A leucine on a helix near the target's C terminus sits at the centre of this binding site, ringed by aromatic side chains from the binder. The target is a post-transcriptional regulator from Gracilibacillus, or possibly one domain of it, and the binder is a nanobody, numbered sequentially rather than by an antibody scheme. All structures here are predicted, and every outcome is computed from them rather than measured.

Target sequence: MTVKKQVSLWKHELEDVLGSKVNEFKLLDYSKAAPEDVWNCLVDKVWKGDPEKSLHEVVQDIFHLNPNLFMTFLTQQSWRDNNLQESLDALLGNEKTD

Starting nanobody: QLQLVESGGGLVQPGGSLRLSCAASGFIFSFYYMAWVRQPHGKGLEYIATINYNGNNTWYSDSVKGRFTISRDNAKNTLYLQMNSLKPEDTAMYYCARLTFRGSEPELDYKGQGTQVTVSS

In silico complex, binder last:
């Protein structure tokens, strides 16, 4: 019987798989890739949450992650981080004007 | 049972220091950006500081930049805020918050119960 649980509960068992995917991306000249970036790309772009999956399904999702989708995610993350202070100020309804 | 529990607040004189802690449980702490926000009495929430999953990048609001330091210890599932050079205008309820993103847009998807910081002579 195949065990299914939230994908977040598999992460610690997948460090070698994430490392292998990072090495694949580095061979494609994505030299700044990190295992956390691969994981967060799957969370944000593929799973869009924390669904229940079997280990084999999660491994398959990692290895099938498209390099173009990953590069799009890294670009968005860079823009997101550059504007994060401003975005959080806007989210919280701030307040420079009384 | 997702929980964020803040501690370390109290009464302090202007110019003083406090260190806030936030104990996280019920989720994988290292998967998330974390933030501190505050709510002065009778006002809305104000963003203070954010830290990425491993602590290599931090962001600060202009009101606290240079005075406050956000840090995290992923081994202990704990978020910290070191507050120095405190001013009366820093008086507020301080909340630890978990940050998620919808695309590039941040969301505070869970906030703790808060710890009161009061700066008064």
């Amino acid at each position: 019987m195949t065990v299914k649980k939230q994908v977040s509960l598999w992460k610690h068992e997948l460090e070698d798989v994430l490392g292998s995917k990072v090495n694949e991306f580095k061979l494609l000249d994505y030299s700044k890739a990190a295992p956390e970036d691969v994981w967060n790309c799957l969370v944000d772009k593929v799973w869009k949450g924390d669904p229940e999956k079997s280990l084999h399904e999660v491994v398959q999702d990692i290895f099938h992650l498209n390099p173009n989708l990953f590069m799009t995610f890294l670009t968005q993350q860079s823009w997101r981080d550059n504007n994060l202070q401003e975005s959080l100020d806007a989210l919280l309804g701030n307040e420079k004007t009384d | 049972q997702l929980q964020l529990v803040e501690s370390g607040g109290g009464l302090v004189q202007p110019g003083g220091s406090l260190r806030l802690s936030c104990a996280a449980s019920g989720f994988i702490f290292s998967f998330y950006y974390m933030a501190w926000v505050r709510q002065p009495h009778g006002k809305g929430l104000e963003y203070i500081a954010t830290i990425n999953y491993n602590g290599n990048n931090t962001w600060y609001s202009d009101s606290v930049k240079g005075r406050f330091t956000i840090s995290r210890d992923n081994a202990k599932n704990t978020l910290y805020l070191q507050m120095n050079s405190l001013k009366p205008e820093d008086t507020a309820m301080y909340y630890c918050a978990r940050l998620t993103f919808r695309g590039s847009e941040p969301e505070l998807d869970y906030k703790g119960q808060g710890t009161q910081v009061t700066v008064s002579s």

That leucine is the target's Leu84, and the binder's Tyr33, Thr50, Trp59, Phe101 and Pro106 gather around it. Nearby, the target offers Leu88 and Leu92 for packing and Arg80, Asp81 and Gln85 for hydrogen bonds. Each step mutates the parent, meaning the best design so far, in or beside its binding loops, CDR1, CDR2 and CDR3.

The first step combines F31L in CDR1 with P106V in CDR3, and the variant is on a par with the parent in silico. Leu31 rests against the target's Val43, whereas Phe31 lies against Lys11 and Trp39. Val106 keeps proline's contacts with the target's Leu84, Ser87 and Leu88, suggesting that another compact, nonpolar side chain can serve here. Neither mutation is kept.

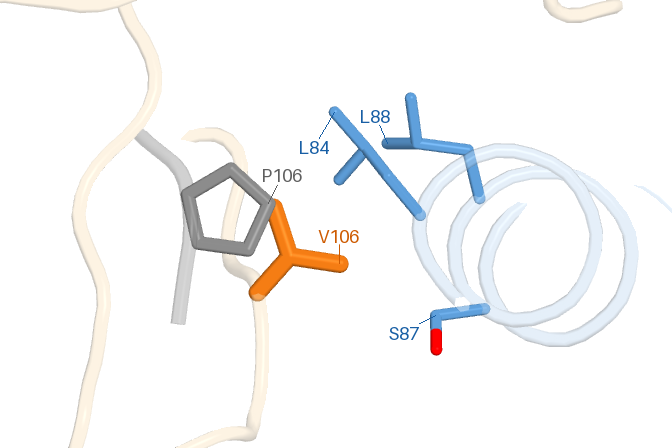
P106V beside the target's Leu84, Ser87 and Leu88, with the old side chain in gray, the new in orange and target residues in blue. Each close-up shows one of several predicted models, with close polar atoms joined by dashes; the discussion ignores those that don't recur across predictions.

Pairing F31L with F101N in CDR3 gives a variant that underperforms the parent. Phe101 ordinarily covers the target's Arg80 and Leu84, and the variant cannot be placed reliably on the target. Since F31L is tolerated in the first step, the likelier cause is the exchange of a broad aromatic ring for a small polar amide.

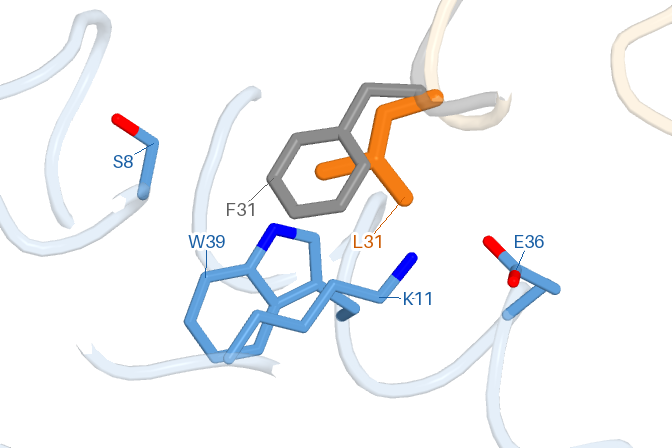
F31L, overlaid on the parent's pose, with the target's Ser8, Lys11, Glu36 and Trp39.

With Y33R in CDR1 and F101G, the design underperforms by a wide margin. The parent's Tyr33 hydrogen bonds to the target's Arg80 and Asp81 and lies against Leu84. Arginine would bring a positive charge close to Arg80, while glycine removes the Phe101 ring altogether. No dependable pose emerges to separate these possible costs.

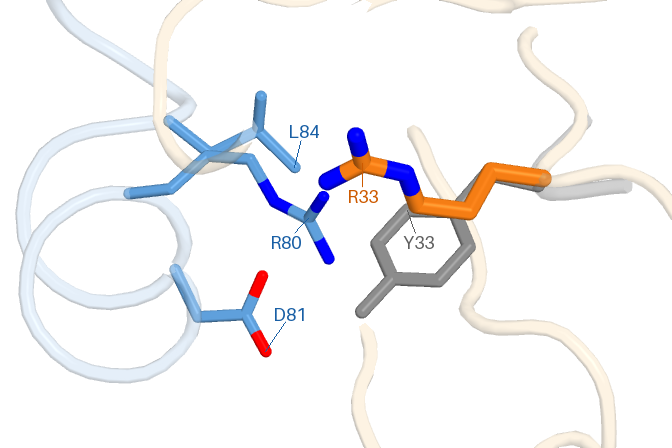
Y33R, overlaid on the parent's pose, with the target's Arg80, Asp81 and Leu84.

The next step, S30T with P106D, underperforms in silico. Ser30 in CDR1 only grazes the target's Glu36, whereas Pro106 sits against Leu84 and Leu88. The variant's placement is uncertain, but stripping water from a carboxylate to set it among leucines is a plausible penalty.

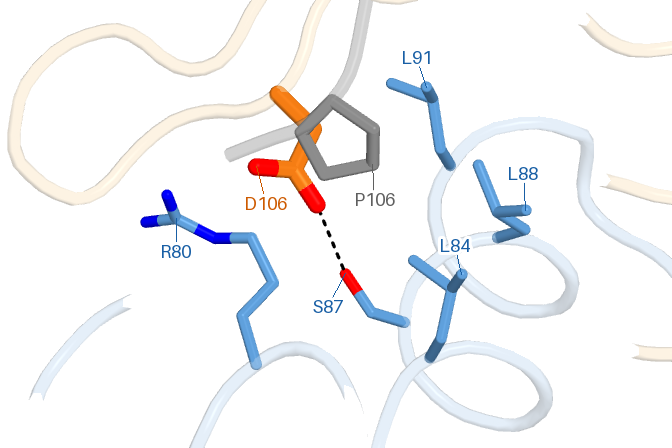
P106D among the target's Arg80, Leu84, Ser87, Leu88 and Leu91.

S104R and L108R, both in CDR3, together underperform the parent. Ser104 originally meets the target's Arg80, and Leu108 meets its Leu92. One new arginine would therefore face a like charge and the other a hydrocarbon surface, although the model is too unsure of the complex to confirm either mismatch.

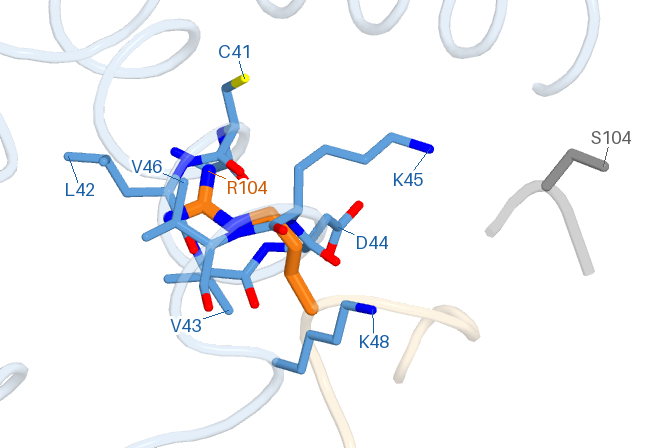
S104R, overlaid on the parent's pose, with target residues including Asn40, Val43, Asp44 and Lys48.

A variant carrying F31Q and W59Y underperforms as well, and its position on the target is unresolved. Trp59, at the edge of CDR2, hydrogen bonds to the backbone of the target's Asp81 while leaning on Leu84. Tyrosine may not reproduce that geometry, and glutamine makes position 31 more polar, so either could be responsible.

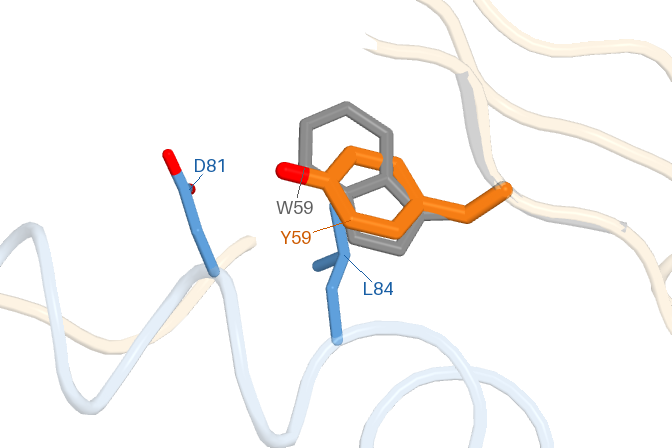
W59Y, overlaid on the parent's pose, with the target's Asp81 and Leu84.

When I28S in CDR1 accompanies F101E, the result falls below the parent. Ile28 scarcely reaches the target's Ser8, so suspicion rests mainly on position 101. Glutamate could in principle pair with the target's Arg80, but it is a poor cover for Leu84, and no trustworthy pose supports such a pairing.

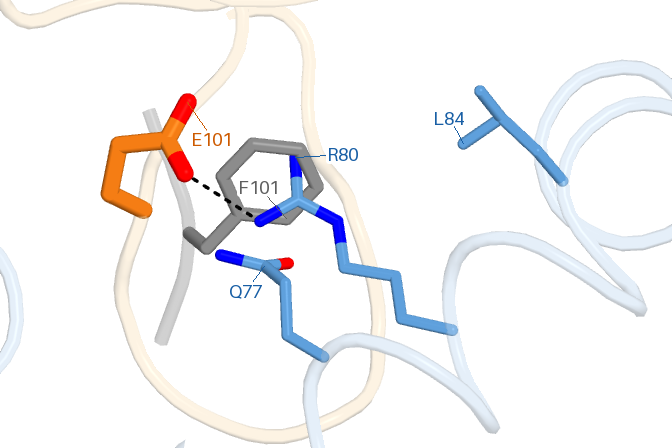
F101E near the target's Gln77, Arg80 and Leu84.

The CDR3 pair P106Q and L108Y underperforms in silico. In the parent, these positions lie along the target's strip of Leu84, Leu88 and Leu92. A polar amide and a bulky phenol may fit that strip less well, though the new contacts cannot be read with confidence.

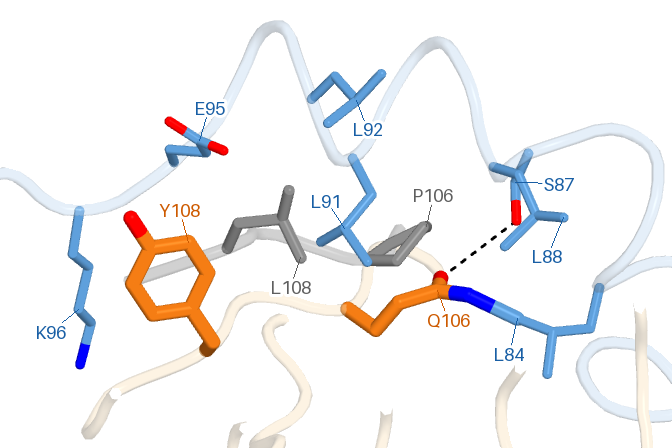
P106Q and L108Y with target residues including Leu84, Leu88, Leu91 and Leu92.

Combining F31E with P106L also leaves the design behind the parent, with no settled binding mode. Glutamate gives up the ring that Phe31 lays against the target's Lys11 and Trp39. Leucine keeps position 106 nonpolar but is larger than proline or valine, so size may matter too.

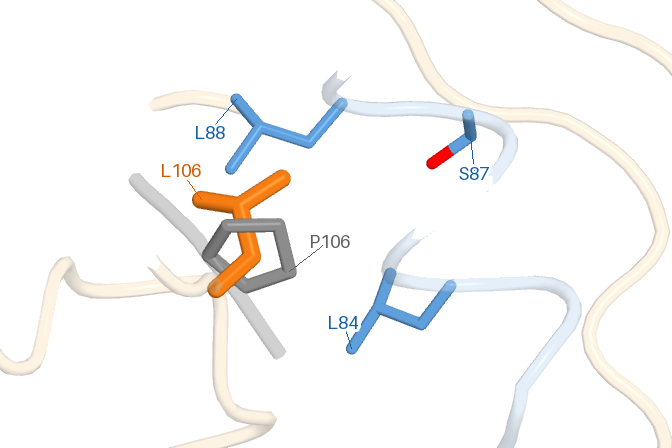
P106L beside the target's Leu84, Ser87 and Leu88.

Y33W is then tried with P106L, and the pair underperforms. Tryptophan remains aromatic but is bulkier and lacks the hydroxyl of Tyr33, which could disturb the hydrogen bonds to the target's Arg80 and Asp81. With an uncertain pose and P106L present again, the blame cannot be assigned.

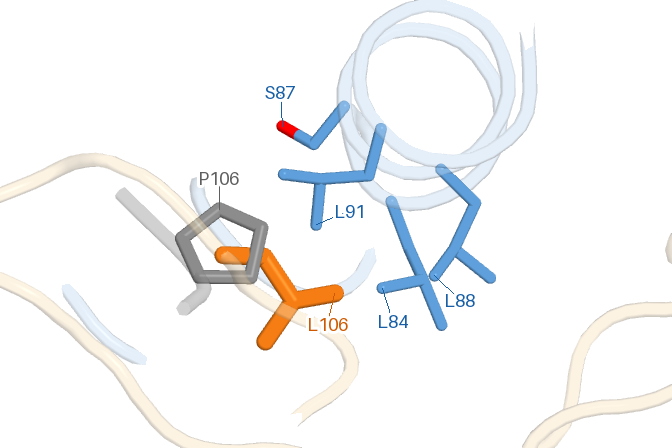
P106L with the target's Leu84, Ser87, Leu88 and Leu91.

Introducing Y53N in CDR2 along with F101L yields a design that underperforms the parent. Tyr53 normally lies against the target's Glu36 and hydrogen bonds to Asn40 and Gln77, a span that asparagine may be too short to cover. Leucine at 101 preserves hydrophobicity but not the flat ring. The prediction gives no firm placement to test either idea.

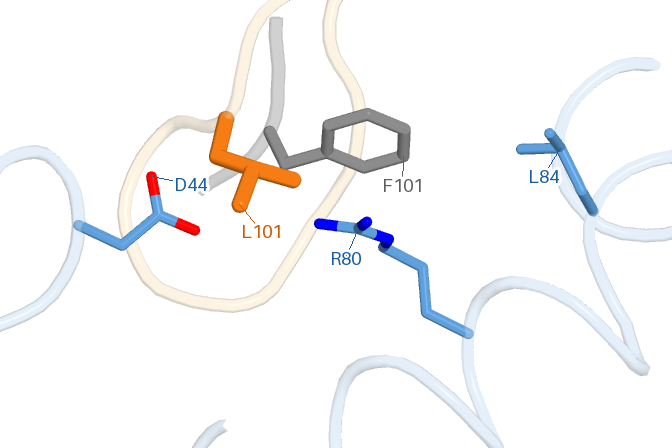
F101L, overlaid on the parent's pose, with the target's Asp44, Arg80 and Leu84.

F101P with G103D underperforms in silico, again without a reliable pose. Gly103 lightly brushes the target's Asp44 and Arg80 in the parent. Besides removing the Phe101 ring, the mutations restrict the backbone and might reshape CDR3. The starting design remains the parent.

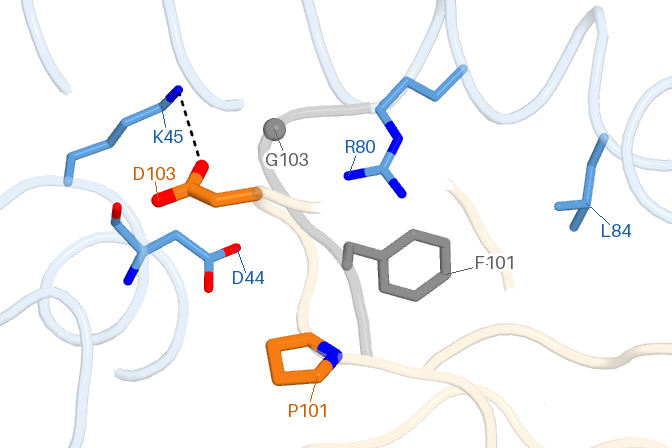
F101P and G103D near the target's Asp44, Lys45, Arg80 and Leu84.

I28T with N57R outperforms the parent in silico. Where Ile28 hardly engages the target, Thr28 packs against Asp50 in a target loop and hydrogen bonds to it, as suits a small hydroxyl side chain. The binder's Phe31 leaves the target's Lys11 and gains Val43, Gly49 and Asp50. In CDR2, Asn57 has no steady contact and Arg57 only skims the target's Asp81 and Asn82. The contacts point toward threonine, but the step does not isolate it, and both mutations pass into the new parent.

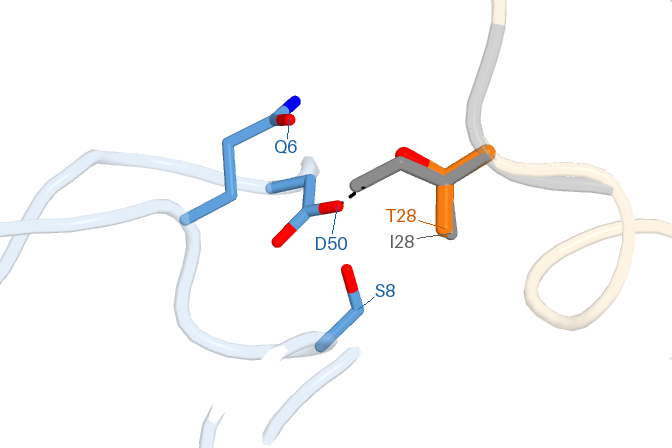
I28T, with the old binder overlaid on the new pose, near the target's Gln6, Ser8 and Asp50.

On this background, F31L with P106L underperforms. Leu31 touches the target's Trp39 and Val43 but gives up Ser8, Gly49 and Asp50, and the binder's Thr28 loses Asp50 too. Leu106 reaches the target's Leu91, while the binder's Leu99 parts from Leu88. The added contact on the helix apparently fails to repay these losses, and the parent stands.

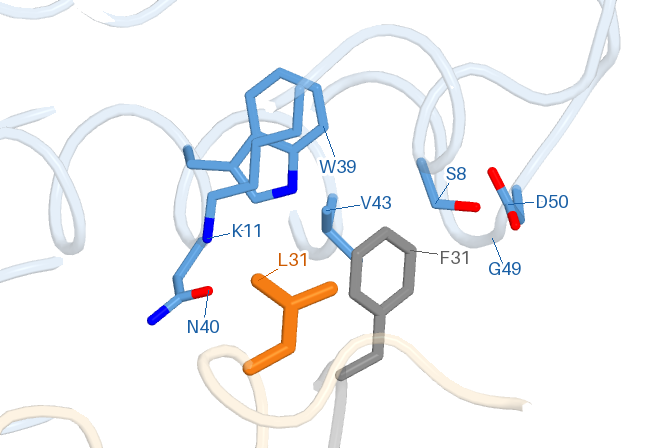
F31L amid target residues including Ser8, Trp39, Val43, Gly49 and Asp50.

The variant with T28M and W59Y underperforms and is set aside. Its pose shifts: Met28 lies against the target's Glu15 instead of bonding to Asp50, and Phe31 also leaves that loop. Tyr59 packs against the target's Leu84 and Leu88 but lacks tryptophan's bond to the Asp81 backbone. Each mutation thus loses a hydrogen bond, and either loss may matter.

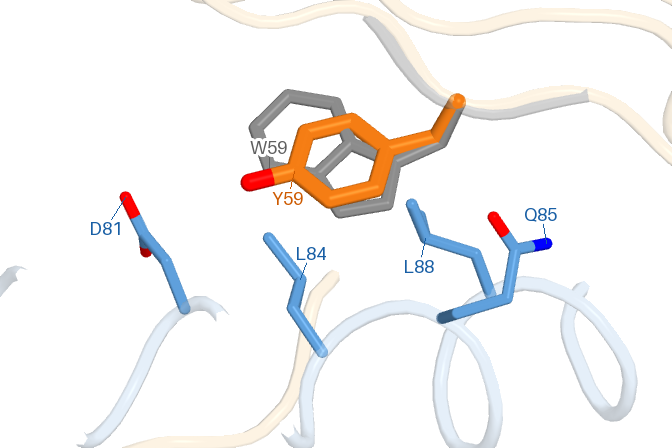
W59Y, with the old binder overlaid on the new pose, near the target's Asp81, Leu84, Gln85 and Leu88.

Together, F31I and S104Y outperform the parent by a wide margin. Ile31 keeps the target's Val43 and Gly49 while releasing Ser8 and Asp50. Ser104 makes only glancing contact with the target's Arg80 in this parent, whereas the longer Tyr104 packs against Gln76. New hydrogen bonds also join the binder's Thr28 to Gln6 and its Tyr33 to Gln77. Isoleucine, branched nearer the backbone than leucine or phenylalanine, may seat CDR1 better while tyrosine widens the interface. Their shares are unknown, and both are carried forward.

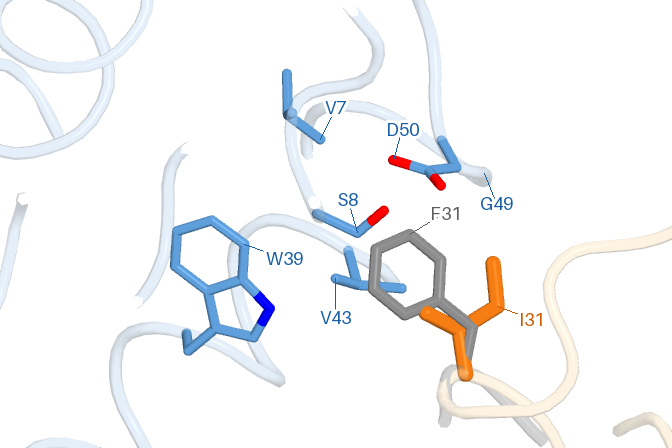
F31I amid target residues including Ser8, Trp39, Val43, Gly49 and Asp50.

Y53L with Y104D greatly underperforms the new parent. Leu53 retains tyrosine's packing against the target's Asn40 and adds Gln77, but Asp104 loses Gln76 and merely brushes Ser87. CDR1 gains contacts with the target's Asn40 and Val43, while its Thr28 loses the bonds to Gln6 and Asp50. The damage may therefore extend beyond the mutated positions, and neither mutation is kept.

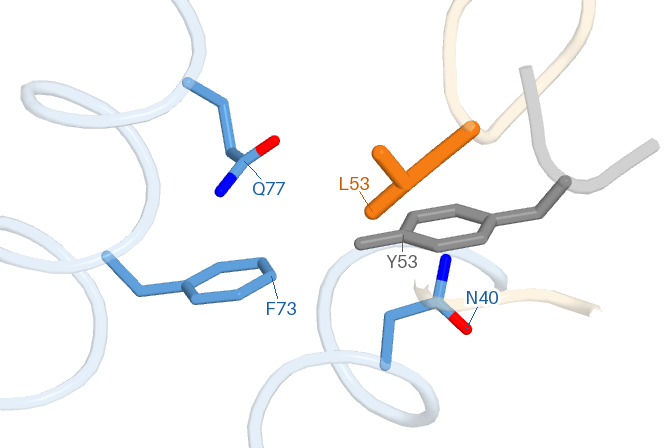
Y53L beside the target's Asn40, Phe73 and Gln77.

With T28P and L99T, the design falls far below the parent in silico. Pro28 still touches the target's Asp50 but has no hydrogen bond donor, and the bonds to Gln6 and Asp50 disappear. In CDR3, the shorter Thr99 loses leucine's contact with the target's Leu88. Both losses plausibly contribute, and the parent is retained.

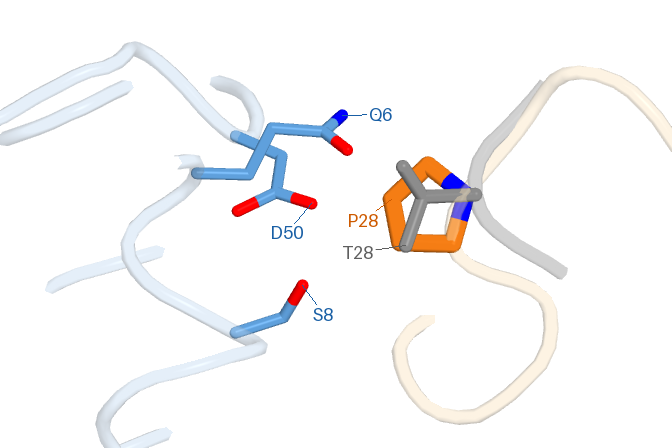
T28P near the target's Gln6, Ser8 and Asp50.

The best design overall carries I28T, F31I, N57R and S104Y. It far outperforms the starting nanobody in silico, and its interface is predicted with confidence.

Final nanobody: QLQLVESGGGLVQPGGSLRLSCAASGFTFSIYYMAWVRQPHGKGLEYIATINYNGNRTWYSDSVKGRFTISRDNAKNTLYLQMNSLKPEDTAMYYCARLTFRGYEPELDYKGQGTQVTVSS

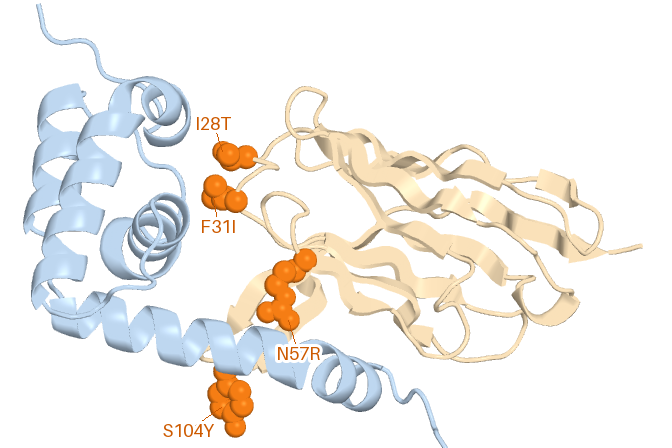
The whole final complex, with the target in pale blue, the binder in pale orange and side chains that differ from the start as orange spheres.

The predictions favor a binder that covers the target's Leu84, Leu88 and Leu92 with aromatic and nonpolar side chains: Tyr33, Tyr47, Trp59, Leu99, Phe101 and Leu108, with a compact proline or perhaps valine at 106. Polar contacts border this core. The target's Asp81 takes hydrogen bonds from Tyr33 and Trp59 and, in the final model, a salt bridge from Arg57, while the binder's backbone bonds to Arg80 and Gln85.

Beyond the core, the models prefer a small hydrogen bonding residue at binder position 28, threonine, facing the target's Gln6 and Asp50. They also favor Ile31 against Val43 and Gly49 together with Tyr104 against Gln76, and they retain Tyr53 against Asn40. The changes to avoid, bearing in mind that mutations are tested only in pairs, are charged or polar groups in place of those covering the leucines, loss of the ring at 101, replacement of Tyr33 or Trp59, and anything that detaches Thr28 from the target's Asp50.